Student: How does a binder grip a site where exposed strand backbone and aromatic rings lie beside acidic loop residues and a helix bearing lysine? The target is a KTSC domain-containing protein from an unclassified Caudoviricetes virus.

Target sequence: MALPGEMLKVTFPAKIYIASTMYEFSVELDYTFWEDGSYTTFQVRMLVPGWPESVFPLQFKESLLKDQNFKSQMTKHIQKVRHYELNGG

Starting nanobody: EVQLVESGGGLVQPGGSLRLSCAASDYTLSNLRVGWYRQAPGKGREFVAAIRNSDRIYYADSVKGRFTISRDNSKNTVYLQMNSLRAEDTAVYYCAAFELGTFFEAYWGQGTQVTVSS

Co-folded model of the target and the binder:
């Protein structure tokens, strides 16, 4: 069982719409949870095969992190993993 | 813009002590959750200690009883007192702060090197 502050990792497929086109890429989150049930993230990585992470502009990432749809996808997957771990599997 | 600065690292003999500091220049740390993490060469970043307030402090098992995290709000600084240092404590030590208004990424300092060697 992980302690609050310990780094946990989850990877999930994210779906983003740009100009009516849907794009899908893997997102890797490094996160931790706290005893009050809240969570915080250390880092969000966008993983696209054949593209080094360094080619993604910081402004794109910042805009994505403010997007409500993307926020909902992150929260859903963090909560799903946390729920699974707390219930033994 | 939050900037974190770690200080206090150095070369020390086994059994020695160091005190690391994590200070912020443009934000109040007392409202943030703060943690210390370390990274040895060729390894991933490892949790050391975290503080929410004086009653909510967490330590990795490998450092319990030897390290103490504390916060001095008057100096806007979080400390890591490291006693009984061992060779395996050699790493770059980073502080991370979790700003409530900054959604989804922690602020990190630049790191301070701690080397435990005779």
């Amino acid at each position: 069982m992980a302690l609050p502050g310990e780094m946990l990792k989850v990877t999930f497929p994210a779906k983003i719409y740009i100009a009516s086109t849907m794009y899908e890429f893997s997102v890797e989150l490094d996160y931790t949870f706290w005893e009050d049930g809240s969570y915080t993230t250390f880092q969000v990585r966008m993983l696209v095969p054949g593209w080094p992470e360094s080619v993604f502009p910081l402004q794109f990432k910042e805009s994505l992190l403010k997007d409500q749809n993307f926020k909902s996808q992150m929260t859903k997957h963090i909560q799903k993993v946390r729920h699974y771990e707390l219930n033994g599997g | 813009e939050v900037q974190l600065v770690e200080s206090g690292g150095g070369l020390v003999q086994p059994g020695g002590s160091l005190r690391l500091s994590c200070a912020a220049s443009d934000y109040t740390l007392s409202n943030l959750r703060v943690g210390w993490y370390r990274q040895a060469p060729g390894k991933g970043r490892e949790f050391v200690a975290a503080i929410r307030n004086s009653d909510r402090i967490y330590y990795a098992d490998s450092v319990k009883g030897r390290f103490t995290i504390s916060r001095d709000n008057s100096k806007n600084t979080v400390y890591l007192q490291m006693n009984s240092l061992r060779a395996e404590d050699t790493a770059v030590y980073y502080c991370a702060a979790f700003e409530l208004g900054t959604f989804f990424e922690a602020y990190w300092g630049q790191g301070t090197q701690v080397t435990v060697s005779s």

Tutor: It has to reconcile hydrogen bonding, greasy packing and charge pairing. Every structure and outcome here is computed, not measured. Numbering runs sequentially along each chain, without an antibody scheme.

Student: Take the binder edit Tyr58Leu. This CDR2 tyrosine rests on the target's Pro4 and hydrogen-bonds to Glu35.

Tutor: Predicted affinity is essentially unchanged, and the parent sequence stays. Leucine gives up both contacts but meets the target's Trp34, while binder Arg33 gains a salt bridge to Glu35. These gains may offset the losses.

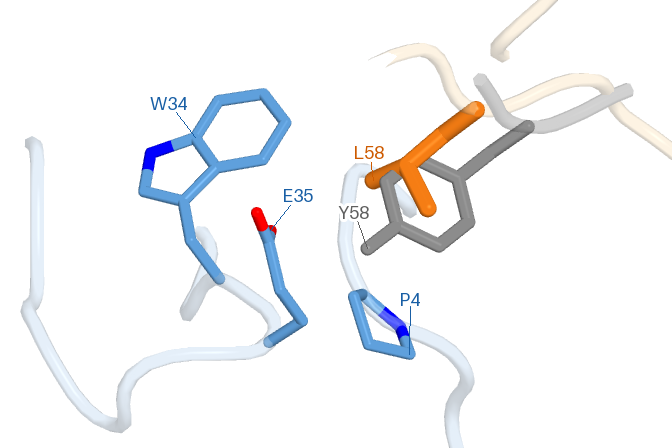
Tyr58Leu beside target Pro4, Trp34 and Glu35, with the old side chain gray, the new one orange and target residues blue. Throughout, dashed lines are the polar contacts of just the one model drawn; only those that persist from model to model count as bonds in the text.

Student: What about Tyr59Phe/Ala106Ser? Tyr59 in CDR2 grazes the target's Leu3; Ala106 in CDR3 pairs backbones with target Thr41 and lies against Phe42.

Tutor: Predicted affinity decreases, and no reliable pose emerges. A hydroxyl may be unwelcome beside Phe42, but the two edits cannot be separated.

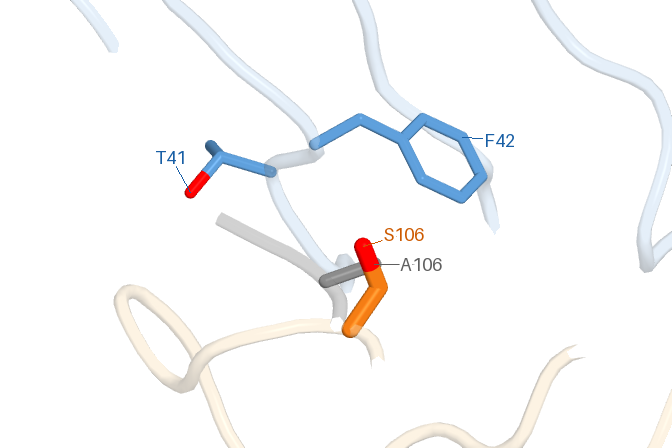
Ala106Ser with target Thr41 and Phe42.

Student: And Glu105Thr? This CDR3 glutamate touches the target's Gln43 and Leu65, hydrogen-bonds to the Val44 backbone and forms a salt bridge with Lys61.

Tutor: There is a large decrease in predicted affinity, with no trustworthy placement of the binder. Short, neutral threonine presumably cannot span those partners or answer the lysine's charge.

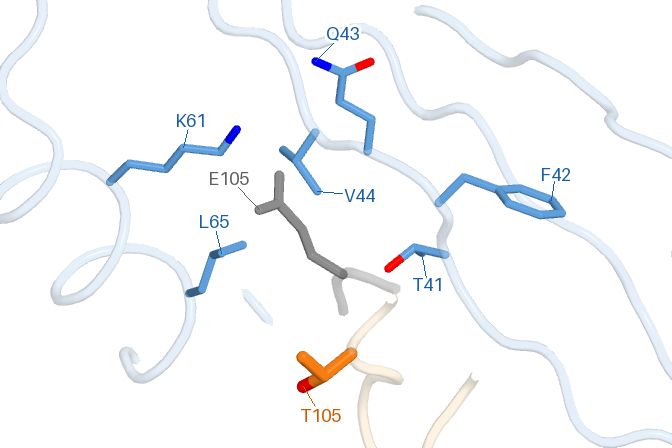
Glu105Thr laid onto the parent's pose, near target Gln43, Val44, Lys61 and Leu65.

Student: Asn31Gly changes a CDR1 residue with no lasting target contact.

Tutor: Predicted affinity increases, and this variant becomes the parent sequence. Glycine makes no steady contact either, so contacts don't explain the gain.

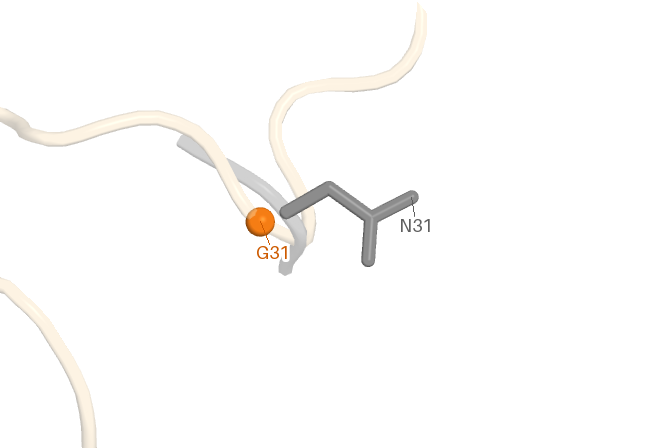
Asn31Gly, with no target residue close enough to draw.

Student: How does Thr102Pro fare? That CDR3 threonine leans on the target's Tyr39.

Tutor: It increases predicted affinity and is carried forward. Proline keeps the Tyr39 contact and adds a backbone hydrogen bond to target Thr41, although binder Arg52 loses its salt bridge to Asp36. The ring may hold the loop in a shape that suits the strand.

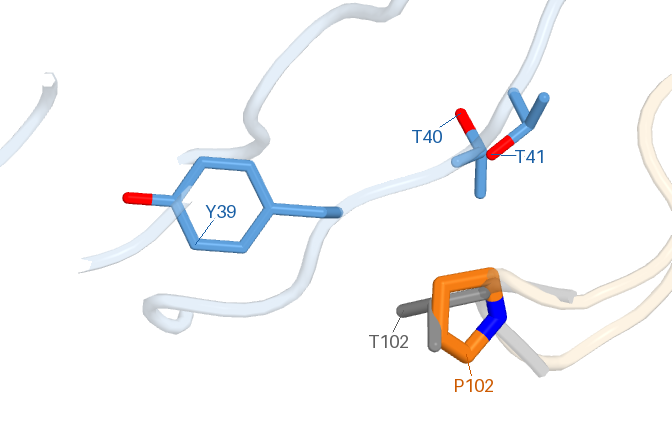
Thr102Pro with target Tyr39, Thr40 and Thr41.

Student: Consider Arg33Lys/Phe103Tyr. Arg33 in CDR1 lies on the target's Trp34, pairs with Asp36 and hydrogen-bonds to Ser38. Phe103 in CDR3 contacts Lys71 and Met74 on a target helix.

Tutor: Together they decrease predicted affinity. Lysine retains only Trp34, and tyrosine finds no stable partner. Positive charge alone may not replace arginine's branched hydrogen-bond donors, though either edit could be responsible.

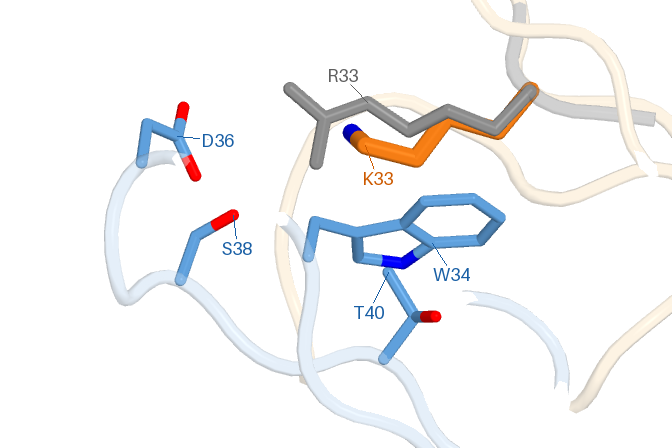
Arg33Lys with target Trp34, Asp36, Ser38 and Thr40.

Student: What does Arg33Met do by itself to that arginine's hold on Trp34, Asp36 and Ser38?

Tutor: Predicted affinity decreases sharply, and the binding pose is uncertain. Methionine offers length without charge or donors, which suggests that arginine's polar tip matters.

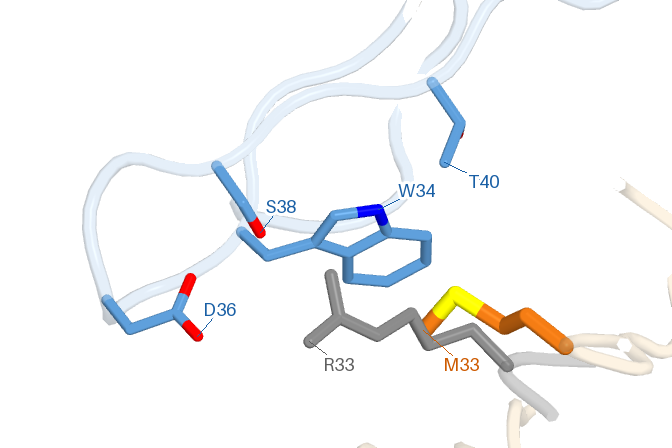
Arg33Met with target Trp34, Asp36, Ser38 and Thr40.

Student: Then Ala106Pro? In the current parent sequence, alanine bonds backbone to backbone with the target's Thr41 and Phe42, and touches the latter's ring.

Tutor: The result is a decrease in predicted affinity. Proline still touches Phe42, but both hydrogen bonds vanish. It lacks a backbone NH, which probably disrupts the strand pairing.

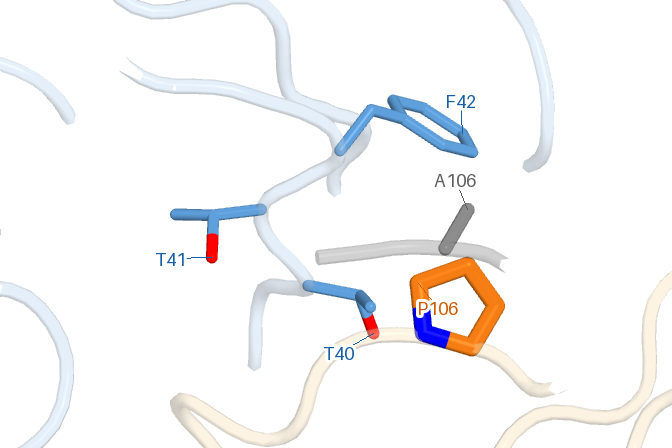
Ala106Pro with target Thr40, Thr41 and Phe42.

Student: Arg33Phe/Tyr59Trp replaces the arginine on target Trp34, Asp36 and Ser38, and the tyrosine brushing Leu3.

Tutor: Predicted affinity decreases greatly. Phenylalanine settles against the target's Trp34 and Thr40 without the polar bonds, tryptophan holds nothing steadily, and binder Arg52 trades Glu35 for Asp36. Aromatic packing seems a poor substitute, though the tryptophan may contribute to the loss.

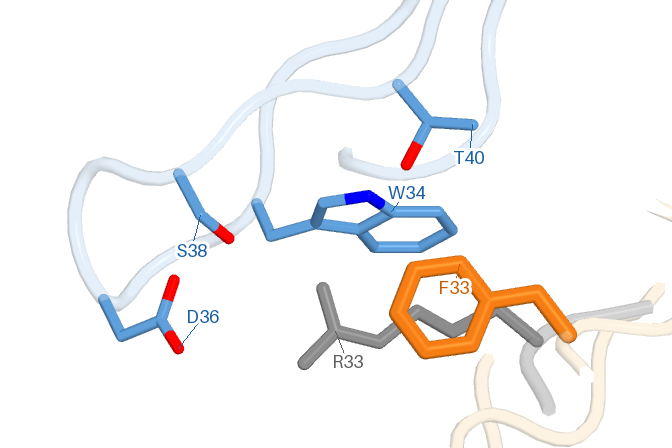
Arg33Phe with target Trp34, Asp36, Ser38 and Thr40.

Student: And Arg33Asp/Pro102Thr? That exchanges the same arginine, along with the proline that meets the target's Tyr39 and Thr41.

Tutor: Here predicted affinity decreases. Aspartate only skims target Trp34 and Thr40, and threonine has no lasting contact. An acid near Asp36 is probably repelled, but the variant also undoes an earlier gain.

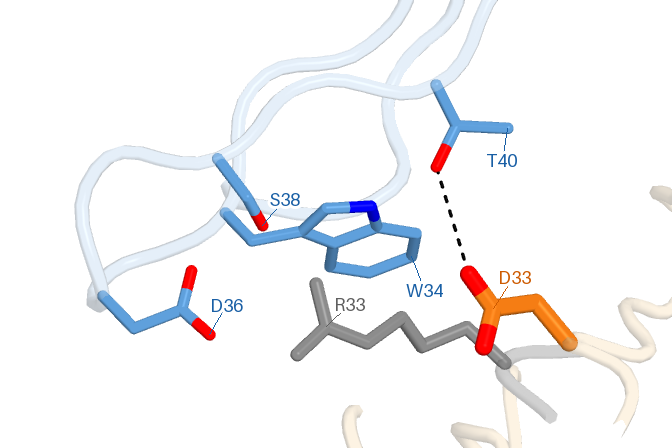
Arg33Asp with target Trp34, Asp36, Ser38 and Thr40.

Student: What happens with Tyr59Phe/Phe98Asp? Tyr59 hardly reaches the target's Leu3, while Phe98 in CDR3 sits among Trp34, Thr40, Thr41 and Phe42.

Tutor: A steep decrease in predicted affinity follows. Aspartate contacts only Thr40, hydrogen-bonding to it, and Phe59 has no steady partner. Putting charge into an aromatic cluster is the likelier cause, although neither edit is isolated.

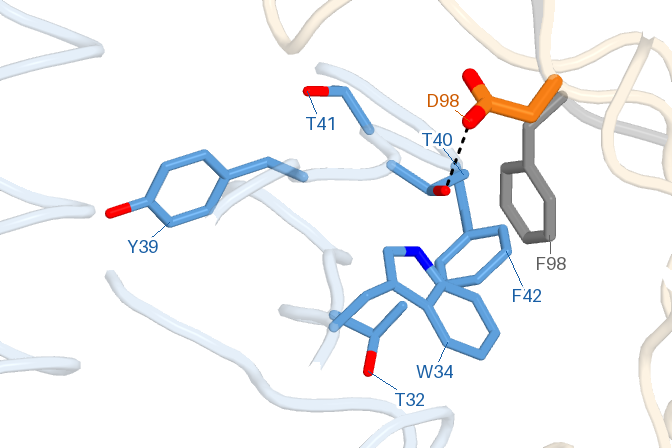
Phe98Asp with target Trp34, Thr40, Thr41 and Phe42.

Student: Now Gly101Phe/Ala106Arg. The CDR3 glycine lightly touches the target's Tyr39 and Thr40; the alanine pairs with Thr41 and Phe42.

Tutor: Predicted affinity decreases substantially, leaving no dependable pose. Either bulky replacement might crowd the loop away from the strand.

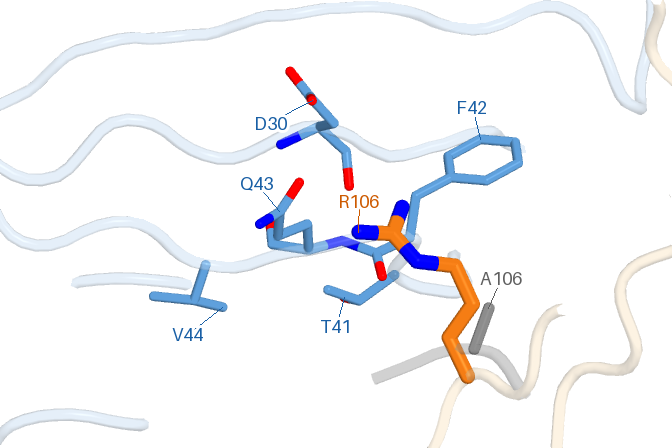
Ala106Arg laid onto the parent's pose, near target Asp30, Thr41, Phe42 and Gln43.

Student: What about Gly101Thr/Phe104Lys? Gly101 grazes the target's Tyr39 and Thr40, and CDR3's Phe104 by now only brushes Thr41.

Tutor: This pair increases predicted affinity and joins the parent sequence. Threonine has no steady contact, lysine still just brushes Thr41, and binder Phe98 gains target Thr32. The loop may sit better, but the contacts explain little, and neither edit earns individual credit.

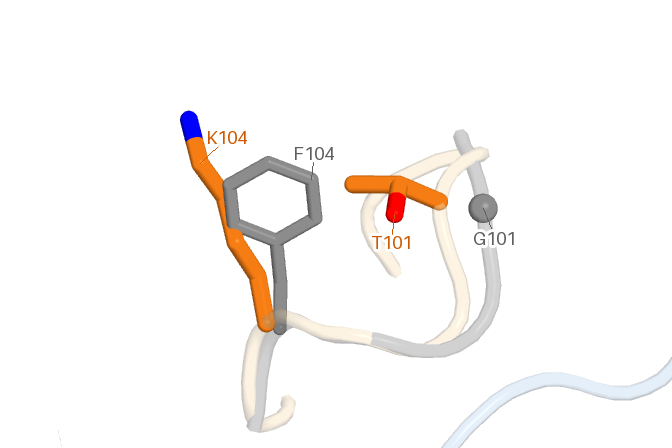
Gly101Thr/Phe104Lys, with no target residue near enough to draw.

Student: Take Tyr58Ile/Glu105Asp. Tyrosine engages the target's Pro4 and Glu35; glutamate engages Gln43, the Val44 backbone and Lys61.

Tutor: Predicted affinity decreases by a wide margin. Isoleucine lies against Trp34 and Glu35. Aspartate keeps the hydrogen bond and salt bridge but no longer packs against Lys61. Leucine is tolerated at binder position 58, so the shorter acid is suspect, but isoleucine's branching could also matter.

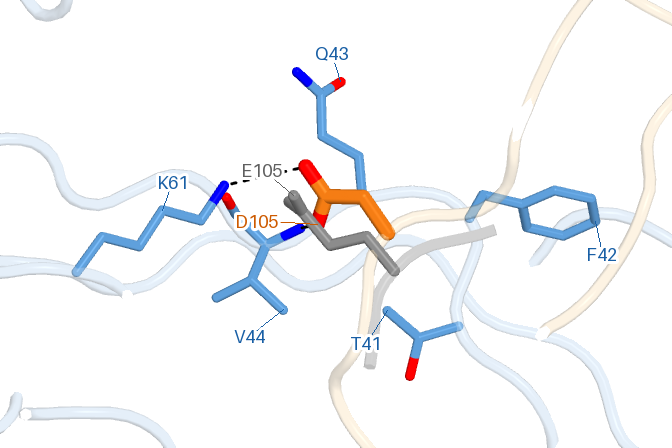
Glu105Asp with target Gln43, Val44 and Lys61.

Student: And Phe103Met/Ala106Ser? Phenylalanine rests on the target's Lys71 and Met74, and alanine pairs with Thr41 and Phe42.

Tutor: Predicted affinity shows a large decrease. Methionine leaves the helix for target Tyr39, while serine keeps only the Thr41 backbone bond. Both anchors appear to loosen, and their shares are unknown.

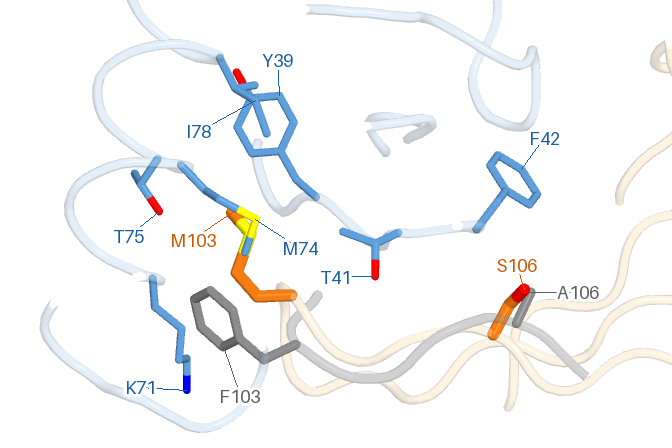
Phe103Met/Ala106Ser with target Tyr39, Thr41, Phe42, Lys71 and Met74.

Student: How about Glu105Asn, replacing the glutamate that reaches target Gln43, Val44 and Lys61?

Tutor: It decreases predicted affinity severely. Asparagine loses all three partners and touches Phe42 instead. Taken with threonine and aspartate, this suggests the position needs both charge and reach.

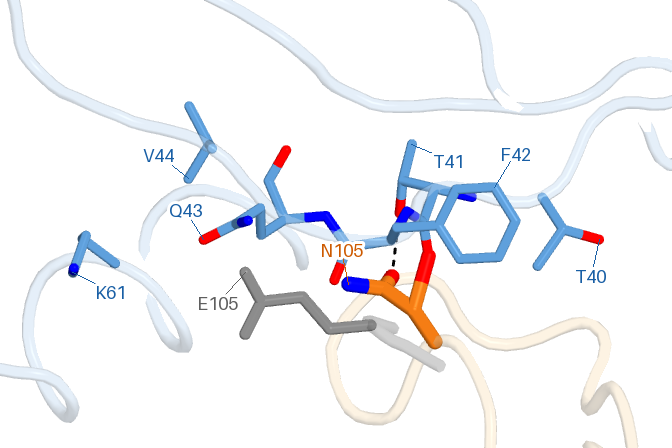
Glu105Asn with target Phe42, Gln43, Val44 and Lys61.

Student: Which design comes out best?

Tutor: The one carrying Asn31Gly/Gly101Thr/Thr102Pro/Phe104Lys. Its predicted affinity is far above the starting nanobody's, with moderate confidence in the modelled interface.

Final sequence: EVQLVESGGGLVQPGGSLRLSCAASDYTLSGLRVGWYRQAPGKGREFVAAIRNSDRIYYADSVKGRFTISRDNSKNTVYLQMNSLRAEDTAVYYCAAFELTPFKEAYWGQGTQVTVSS

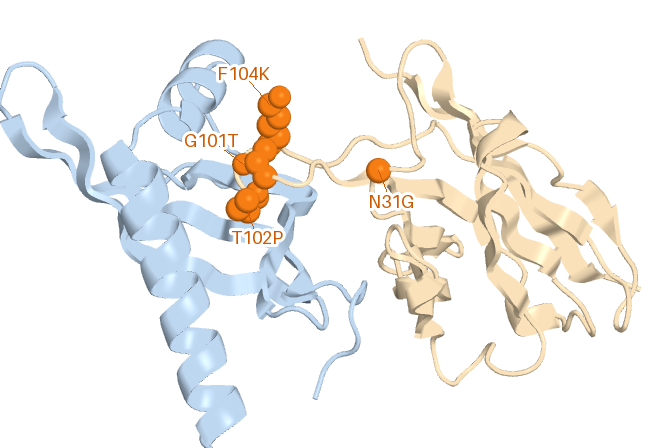
The final complex, with the target pale blue, the binder pale orange and side chains that differ from the start as orange spheres.

Student: So what does this target want?

Tutor: The predictions favor a CDR3 that pairs with the target strand at Thr41 and Phe42, using proline at binder position 102 and a small alanine with a free backbone NH at 106. They favor phenylalanine at 98 against the target's Trp34 and Phe42, and at 103 against Lys71 and Met74, though these two are changed only alongside other edits.

Single edits support two charged anchors: binder Arg33 for target Asp36 and Ser38, and binder Glu105 for target Lys61 and the Val44 backbone. The binder's Arg52 and Arg56 also pair with the acidic loop, and its framework Tyr37, Phe47 and Trp108 add packing, but their importance is untested.

The gains come from positions 31, 101, 102 and 104, around these anchors. The predictions argue against neutralizing or shortening either charged anchor, placing charge in the aromatic cluster, or putting proline or bulk at 106.